# Tuning an antibody against a Streptomyces cupin

The target was a cupin domain-containing protein from Streptomyces: MTVRKIVLPPGGTTGWHYHPGRLLVVVDQGVLTHTHADLAVETLTAGNCLVEARGAEHAHIGTNLGDTPLVLHAIYFQPSPESPLAVQVAAPVASDRLAE

The starting binder was an antibody Fv, made of a heavy and a light variable domain: VH: QVQLQESGPGLVKPSETLSLTCTVSGGAMISVNQGLGWIRQPPGKGLEWIGSIHFEDLKVYNPSLKSRVTISVDTSKNQFSLKMNSMTAADTAVYYCARLKRPPTGGKRQKPNFYFDYWGQGTLVTVSS VL: QSALTQPPSVSGAPGQRVAISCTGSSANIGDGSYVHWYQQLPRTAPKLLIYGKNNRPSGVPDRFSGSQSGTSASLVITGLQPEDEADYFCQSVDSSTARTVFGTGTKVTVL

In silico complex, binder last:
């Protein structure tokens, strides 16, 4: 179990990524816009949390569309100690998930 | 008010690449709830979605066309582009660009649910030798 | 499924009620995904007619209404007018693939 604080300036993003293991994200300050590869979007305000799905088919990006810093706390449940917390990827093409 | 206008060649030879541009005016091009799409209609037939581009550069293509299609946006020029290679007679159609919108839902997670609220007037592309 | 199924044509006299069905799958209608409707007059671009559950854009008469249940949706035109003679298309987004899916189209003829 690994815990990280993530701070996104206004207009900042996490970049597109996926997680090998599950994680819990808690919004401490600001508003998280969470966009998924299937075009679904979630908006979370301070005090709320989100459990993120794992695996390459669940790429997503967090965006700060607000004008103040976005502060997140992430709790990672890695499948092994040597697994990366996140794998950065290019913006997905949604139809590619189905071609595989 | 948003306006969309397609431009490009009306005649393309078989095996060549189609290149179309959509000029978008009167509003923003892409936002979290707003995207852009290409749709075509062969003469006398129905509508076929080609592909769409959404927030954070997320692209979705019709799988039957994906191998031949590239869509892109240049926000500095207010342009939305389509390239389709290896054109054949079956690709003869009116090509439309259109703006996508996501309607609000009652839930925390917003489904895609995109609809096309504004359409260009369309441009006929004929594939002939 | 590459298309939503619609009847090829329906007809009615002026003043009558007509209904156009739109049938899909669990992934593109049955999961609660919205069905949208477009009117296409001859030699013109499609125009948004109904979006979401039953929202009409400004300028669309209240004689047009939409509904959906299960894997199907319906567009109803009451008080049919000669100017309603057009092609009508339904559309949804497949929630499993994020792909846009159009219906096969229905020609409405006013007798």
């Amino acid at each position: 179990m690994t815990v990280r604080k993530i701070v996104l300036p206004p207009g900042g993003t996490t970049g597109w990524h996926y997680h090998p293991g599950r994680l819990l994200v808690v919004v401490d300050q600001g508003v998280l816009t969470h966009t998924h590869a299937d075009l679904a979007v979630e908006t979370l305000t301070a005090g709320n949390c989100l459990v993120e799905a794992r695996g390459a088919e669940h790429a997503h990006i967090g965006t700060n569309l607000g004008d103040t810093p976005l502060v997140l706390h992430a709790i990672y449940f890695q499948p092994s100690p040597e697994s990366p917390l996140a794998v950065q990827v290019a913006a997905p093409v949604a139809s590619d998930r189905l071609a595989e | 008010q948003v306006q969309l206008q397609e431009s490009g060649p009306g005649l393309v030879k078989p095996s060549e690449t189609l290149s179309l541009t959509c000029t978008v005016s009167g509003g923003a091009m892409i936002s979290v709830n707003q995207g852009l799409g290409w749709i075509r209609q062969p003469p006398g037939k129905g509508l076929e979605w080609i592909g769409s581009i959404h927030f954070e550069d997320l692209k979705v293509y019709n799988p039957s066309l994906k191998s031949r299609v590239t869509i892109s946006v240049d926000t500095s020029k207010n342009q939305f582009s389509l390239k389709m290679n290896s054109m054949t007679a079956a690709d003869t159609a009116v090509y439309y660009c259109a703006r996508l919108k996501r309607p609000p839902t009652g839930g925390k997670r917003q489904k895609p649910n995109f609809y096309f609220d504004y359409w260009g007037q369309g441009t006929l592309v004929t594939v002939s030798s | 499924q590459s298309a939503l199924t619609q009847p090829p044509s329906v007809s009615g006299a002026p003043g009558q009620r007509v209904a156009i069905s739109c049938t899909g799958s669990s992934a593109n209608i049955g999961d609660g995904s919205y069905v949208h409707w477009y009117q296409q007059l001859p030699r013109t671009a499609p125009k948004l007619l109904i979006y979401g559950k039953n929202n009409r854009p400004s300028g669309v008469p209240d004689r047009f209404s939409g509904s959906q249940s299960g894997t199907s949706a319906s567009l109803v035109i009451t008080g049919l007018q000669p100017e309603d003679e057009a092609d009508y298309f339904c559309q949804s987004v497949d929630s499993s693939t994020a792909r846009t899916v159009f219906g096969t189209g229905t020609k409405v003829t006013v007798l």

Residues are numbered sequentially along each chain, rather than by an antibody convention. All structures and effects on binding described here were computed, and none has been tested by experiment.

The site centred on the target's strand residues L39 to E42 and the loop just before them, a stretch that mixed hydrophobic L39 and V41 with acidic D38 and E42. Heavy CDR-H3 lay along it, and light CDR-L3 approached target D38 and L39. Heavy CDR-H2 also met target L39, and reached out to target W16, I61, T63 and L65 and to the target loop spanning A91 to L98.

Each mutant was built on the best design so far, called the template, and compared with it.

## 1. Heavy Y to F at position 61

Changing Y to F at heavy position 61 was predicted to leave binding about the same. In CDR-H2, the tyrosine had rested against target V93, and phenylalanine did likewise. The two differ only by a hydroxyl, which this hydrophobic contact apparently did not need. The starting design remained the template.

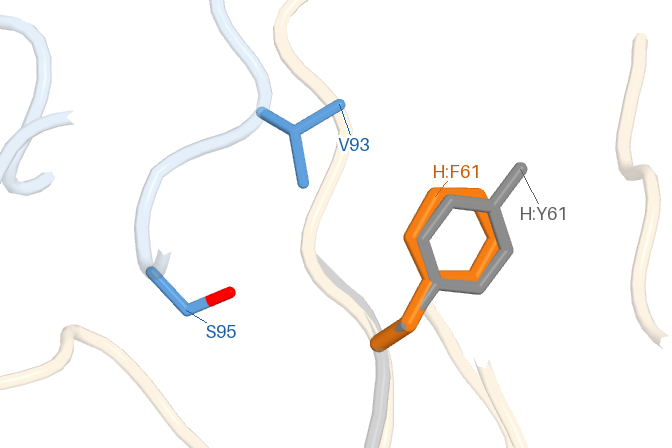
Heavy Y to F at position 61, with the old side chain in gray, the new one in orange, and target V93 and S95 in blue. The close-ups each come from a single predicted structure, whose polar contacts are dashed; some don't hold up in repeat predictions, and the text doesn't count them.

## 2. Heavy Y to Q at position 61

With Y to Q at heavy position 61, the mutant performed on a par with the template in silico. Glutamine only grazed target V93 to S95, and heavy K66 lost its salt bridge to target D96. Meanwhile, heavy K59 picked up packing against target V93 and a backbone hydrogen bond with target P92. These shifts may have cancelled out, making the ring dispensable. The change was not kept.

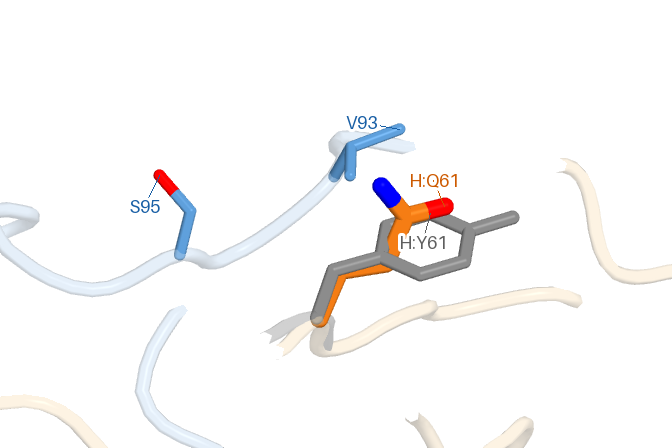
Heavy Y to Q at position 61, beside target V93 and S95.

## 3. Light S to G at position 96

Expected affinity hardly moved with S to G at light position 96. This CDR-L3 serine had only brushed target R97, and glycine made no consistent contact, so there was probably little to lose. The template stayed as it was.

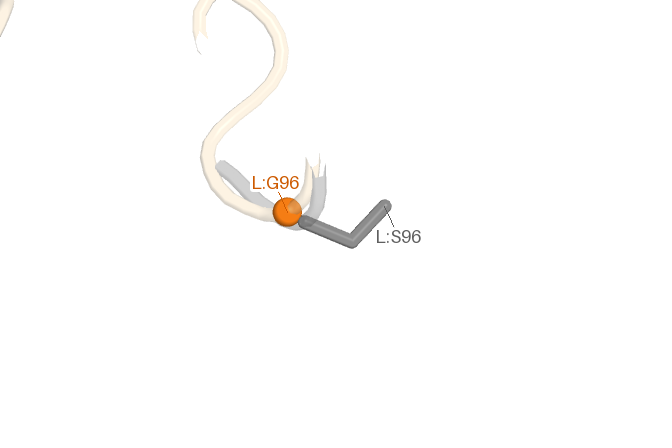
Light S to G at position 96, with no target residue near enough to be drawn.

## 4. Heavy positions 58 and 108, light position 95

This mutant combined L to Q at heavy position 58, K to R at heavy position 108 and S to R at light position 95, and was predicted to strengthen binding.

In CDR-H2, heavy L58 had packed against target W16, A37, L39, P92 and A94. Glutamine kept the packing with target W16 and L39 and added hydrogen bonds to the backbone of target H36 and A37, which a leucine side chain cannot make.

In CDR-H3, heavy K108 had only skimmed target V41 to T43. Arginine formed a salt bridge with target E42, lay against target L44 and hydrogen-bonded to the backbone of target C49, while its own backbone paired with target T43. Its broad guanidinium group is well suited to bridging polar partners.

Light R95 made no lasting contact where serine had grazed target D38. Heavy R109 also let go of target H36, and heavy Q110 lost its packing against target V41. The heavy changes were the likelier source of the gain, though neither was tried alone. All three changes entered the template.

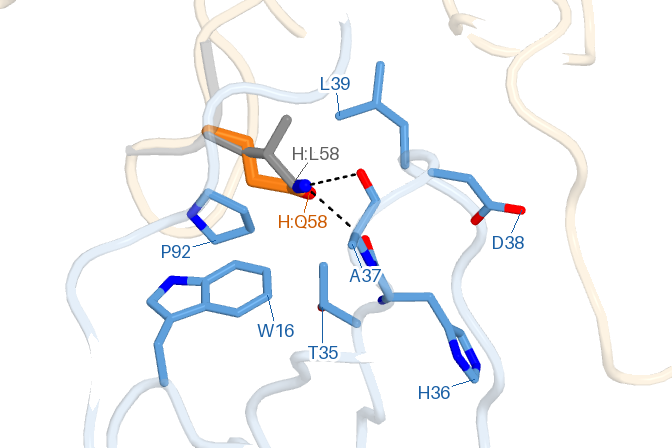
Heavy L to Q at position 58, among target W16, H36, A37, L39 and P92.

## 5. Heavy positions 32 and 57, light position 97

With V to W at heavy position 32, D to Y at heavy position 57 and T to L at light position 97, the modelled interface deteriorated sharply. In CDR-H1, heavy V32 had covered target V41, whereas the much larger tryptophan settled on target L65, which heavy F55 no longer contacted. Heavy position 57 remained at the fringe near target A91, and light position 97 moved from target L98 to target A94 and S95.

Hydrogen bonds from heavy E56 to target T63 and from heavy Q58 to target H36 disappeared, although heavy Q58 reached target P92 and heavy R109 regained target H36. The tryptophan may have crowded CDR-H2, but the blame could not be assigned to one change. None was kept.

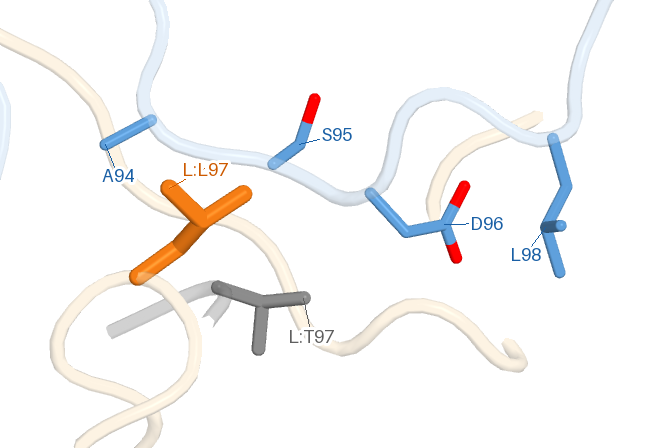
Light T to L at position 97, near target A94, S95, D96 and L98.

## 6. Heavy positions 56 and 110, light position 96

Together, E to L at heavy position 56, Q to F at heavy position 110 and S to T at light position 96 were expected to reduce affinity. Heavy E56 had packed against target W16 and I61, with a backbone hydrogen bond to target W16 and a hydrogen bond to target T63. Leucine offered only packing, against target T35 and I61. Heavy Q58 also lost its bond to target A37, while heavy R109 gained one to target H36.

Heavy F110 preserved the backbone pairing with target V41, and light T96 stayed peripheral. That left the lost polar contacts in CDR-H2 as the most plausible cause. The template was retained.

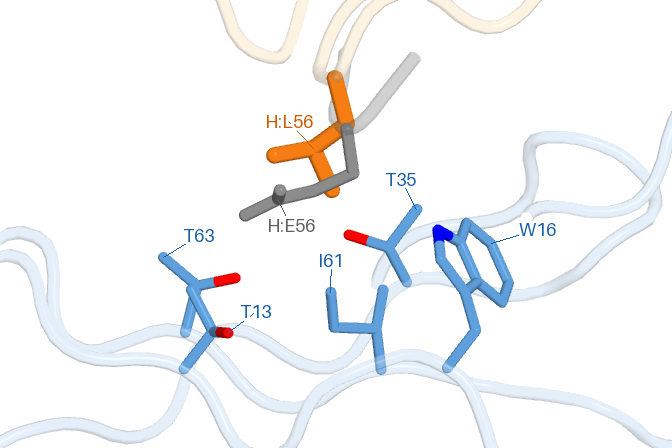
Heavy E to L at position 56, with target T13, W16, T35, I61 and T63.

## 7. Heavy positions 57, 59 and 110

A mutant with heavy changes of D to F at position 57, K to F at position 59 and Q to Y at position 110 underperformed severely in silico. In the template, heavy D57 had just reached target A91, while heavy K59 and Q110 paired backbone to backbone with target A94 and V41, respectively. The mutant could not be placed reliably on the target, so its contacts offered no explanation. These aromatic changes were dropped.

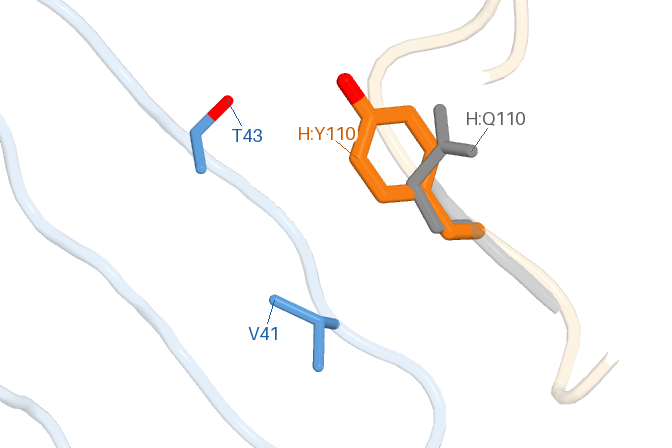
Heavy Q to Y at position 110, with target V41 and T43.

## 8. Heavy positions 54 and 112, light position 96

Changing H to W at heavy position 54, P to F at heavy position 112 and S to M at light position 96 was predicted to weaken binding greatly. Heavy H54 and P112 had both pressed against target L39, the proline also meeting target A40, while light S96 lay loosely by target R97 and L98. Larger rings may have overfilled the space around target L39, and losing proline may have loosened CDR-H3, but no dependable binding arrangement emerged to check either idea. The template stood.

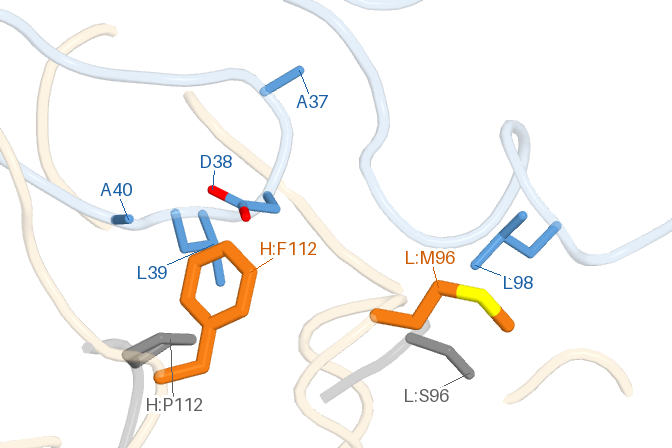
Heavy P to F at position 112 and light S to M at position 96, laid onto the template's pose beside target A37 to A40 and L98.

## 9. Light R to G at position 99

The change of R to G at light position 99 was roughly neutral for predicted binding. Arginine had leaned on target S95 and hydrogen-bonded to its backbone, whereas glycine held no stable contact. An exposed hydrogen bond competes with water and restrains a flexible side chain, which may be why this one counted for little. Arginine stayed in the template.

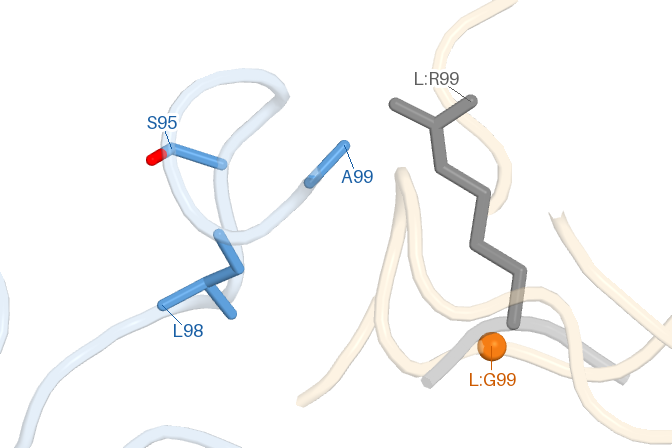
Light R to G at position 99, near target S95, L98 and A99.

## 10. Light A to L at position 98

On its own, A to L at light position 98 was expected to enhance affinity. Alanine had contacted target L39, and the longer leucine reached both target D38 and L39. Covering more of this central surface probably explained the gain. Light R99 lost its hydrogen bond to target S95, but mutant 9 had already suggested that bond was expendable. The leucine was carried forward.

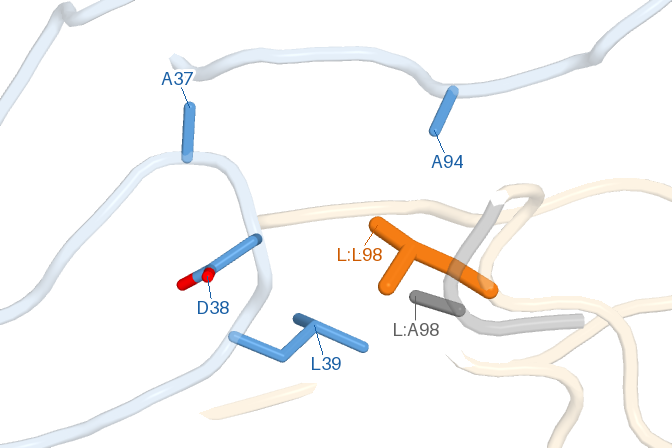
Light A to L at position 98, beside target A37, D38, L39 and A94.

## 11. Heavy positions 56, 60 and 109

The heavy changes E to M at position 56, V to F at position 60 and R to K at position 109 were predicted to weaken binding substantially. Methionine preserved the contacts with target W16 and I61 but lacked the hydrogen bond to target T63. Phenylalanine met target L39 and A94, as valine had. Lysine still touched target E42, but lost arginine's salt bridges to target D38 and E42 and its packing against target A40.

Heavy Y61 also came away from target V93, and light L98 from target L39, perhaps displaced by the new ring. Any of the changes could have contributed, though keeping a positive charge had evidently not been enough to keep the salt bridges in this mutant. All were discarded.

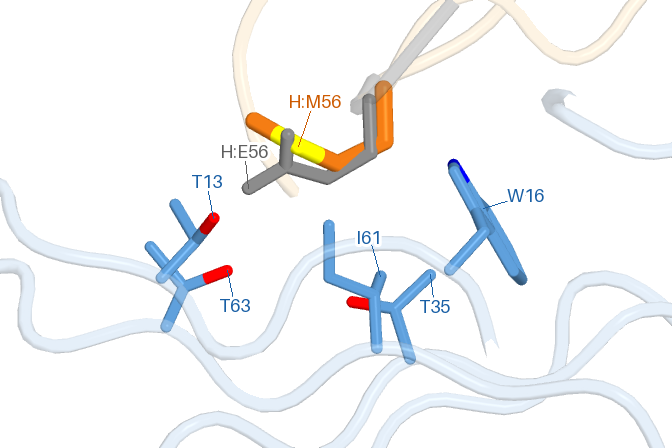
Heavy E to M at position 56, among target T13, W16, T35, I61 and T63.

## 12. Light V to F at position 93

With V to F at light position 93, the modelled interface improved. This CDR-L3 valine had made no regular contact with the target, but phenylalanine extended to target L39. Heavy F114 and light L98 both gave up their contact with that residue. The result suggested that the new ring fitted the target leucine better than the side chains it relieved. This mutant became the template.

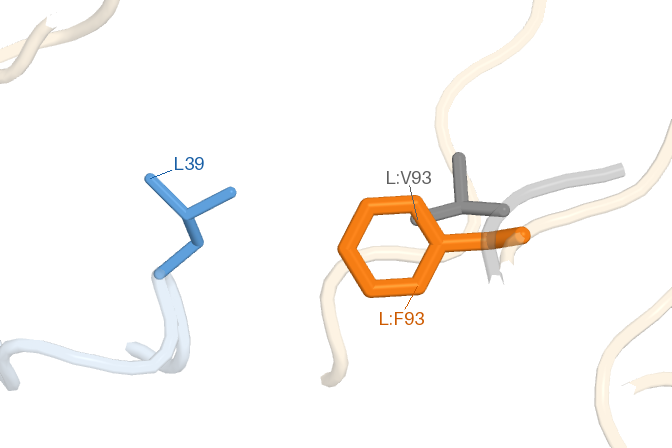
Light V to F at position 93, next to target L39.

## 13. Heavy F to Y at position 55

Changing F to Y at heavy position 55 was expected to reduce affinity markedly. Phenylalanine had packed against target L65, whereas tyrosine only skirted target W16, T35, T63 and L65. Heavy Q58 gained contact with target P92, without making up the loss. The added hydroxyl probably lacked room or a hydrogen-bond partner and shifted the ring. The same chemical difference had been immaterial in mutant 1, a reminder that a conservative change depends on its surroundings. Phenylalanine was retained.

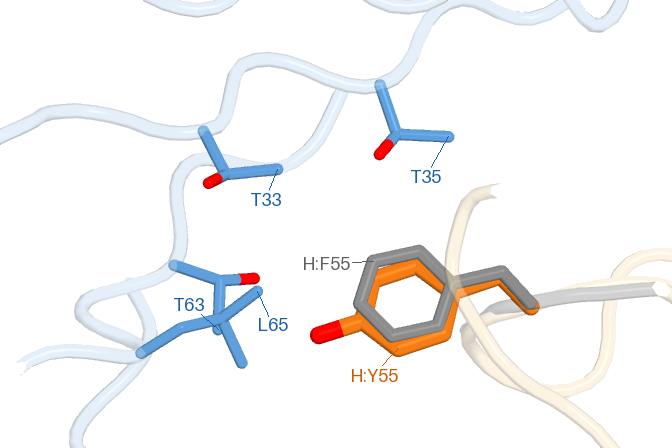
Heavy F to Y at position 55, with target T33, T35, T63 and L65.

## 14. Heavy positions 57 and 108, light position 98

Carrying D to T at heavy position 57, R to Y at heavy position 108 and L to I at light position 98, this mutant underperformed by a wide margin in silico. Tyrosine kept the backbone pairing with target T43 but lost arginine's contacts with target E42, L44 and C49. Heavy T57 remained marginal near target A91, and light I98 kept target D38 and A94 while adding target L39. Losing the arginine was the likeliest cause, although that change was not isolated. The template was unchanged.

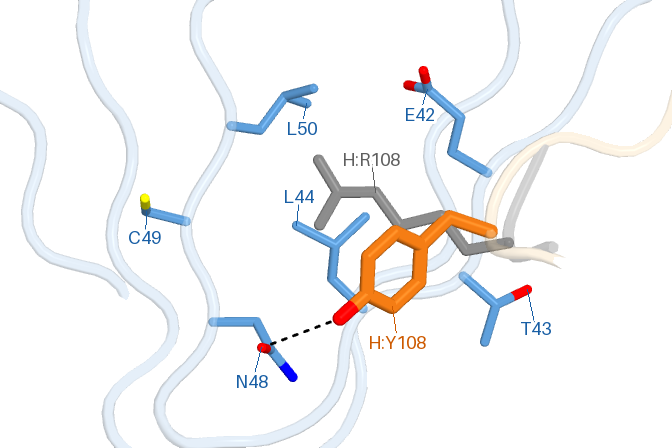
Heavy R to Y at position 108, near target E42 to L44 and N48 to L50.

## 15. Heavy positions 102 and 110, light position 98

Combining R to H at heavy position 102, Q to N at heavy position 110 and L to Q at light position 98 was predicted to weaken binding drastically. Heavy R102 had hydrogen-bonded to the backbone of target L39 and rested on target V41. Heavy Q110 had paired with the backbone of target V41, and light L98 had covered target D38 and A94. A shorter histidine or a polar glutamine might have disturbed this region, but the mutant's placement was too uncertain to tell. None of the changes was adopted.

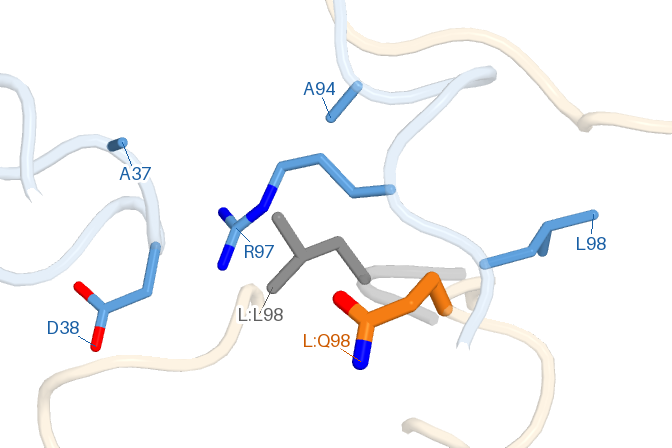
Light L to Q at position 98, laid onto the template's pose near target A37, D38, A94, R97 and L98.

## The final design

The best design overall was mutant 12: VH: QVQLQESGPGLVKPSETLSLTCTVSGGAMISVNQGLGWIRQPPGKGLEWIGSIHFEDQKVYNPSLKSRVTISVDTSKNQFSLKMNSMTAADTAVYYCARLKRPPTGGRRQKPNFYFDYWGQGTLVTVSS VL: QSALTQPPSVSGAPGQRVAISCTGSSANIGDGSYVHWYQQLPRTAPKLLIYGKNNRPSGVPDRFSGSQSGTSASLVITGLQPEDEADYFCQSFDRSTLRTVFGTGTKVTVL

It far outperformed the starting antibody in silico, and its interface was predicted with confidence. It carried heavy Q58, heavy R108 and light R95 from mutant 4, light L98 from mutant 10, and its own light F93.

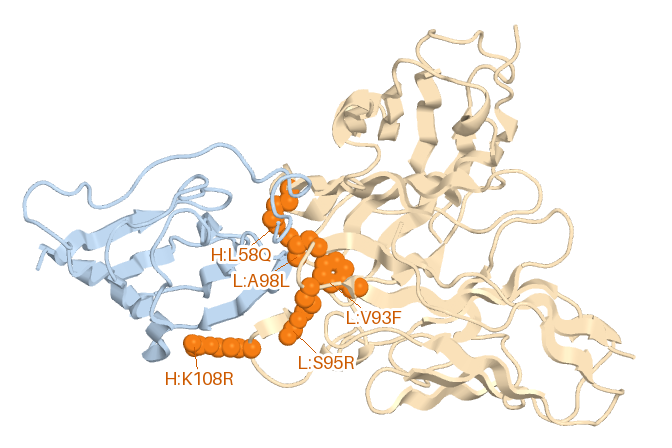
The whole final complex, with the target in pale blue, the binder in pale orange and the side chains that differ from the start as orange spheres.

## What this target wants from a binder

The predictions favored close hydrophobic packing on and around target L39. Heavy H54, Q58, V60 and P112 and light F93 surrounded it, while light L98 covered nearby target D38 and A94. The gains traceable to single changes came from enlarging small hydrophobic residues at light positions 93 and 98. A plain phenyl ring was also preferred at heavy position 55, against target L65.

Around that core, the favored designs had long polar side chains: arginines at heavy 108 and 109 for the acidic patch of target D38 and E42, arginine at heavy 102 and glutamine at heavy 58 for the target's backbone, and glutamate at heavy 56 for target T63. These preferences were less certain, because they came from combined changes. Heavy positions 59, 108 and 110 added backbone pairing, whereas heavy 61 and light 96 and 99 tolerated smaller residues without benefit.

The predictions argued against tyrosine at heavy position 55, against combinations that removed the central salt bridges and hydrogen bonds, and against adding several bulky aromatics to the heavy loops at once.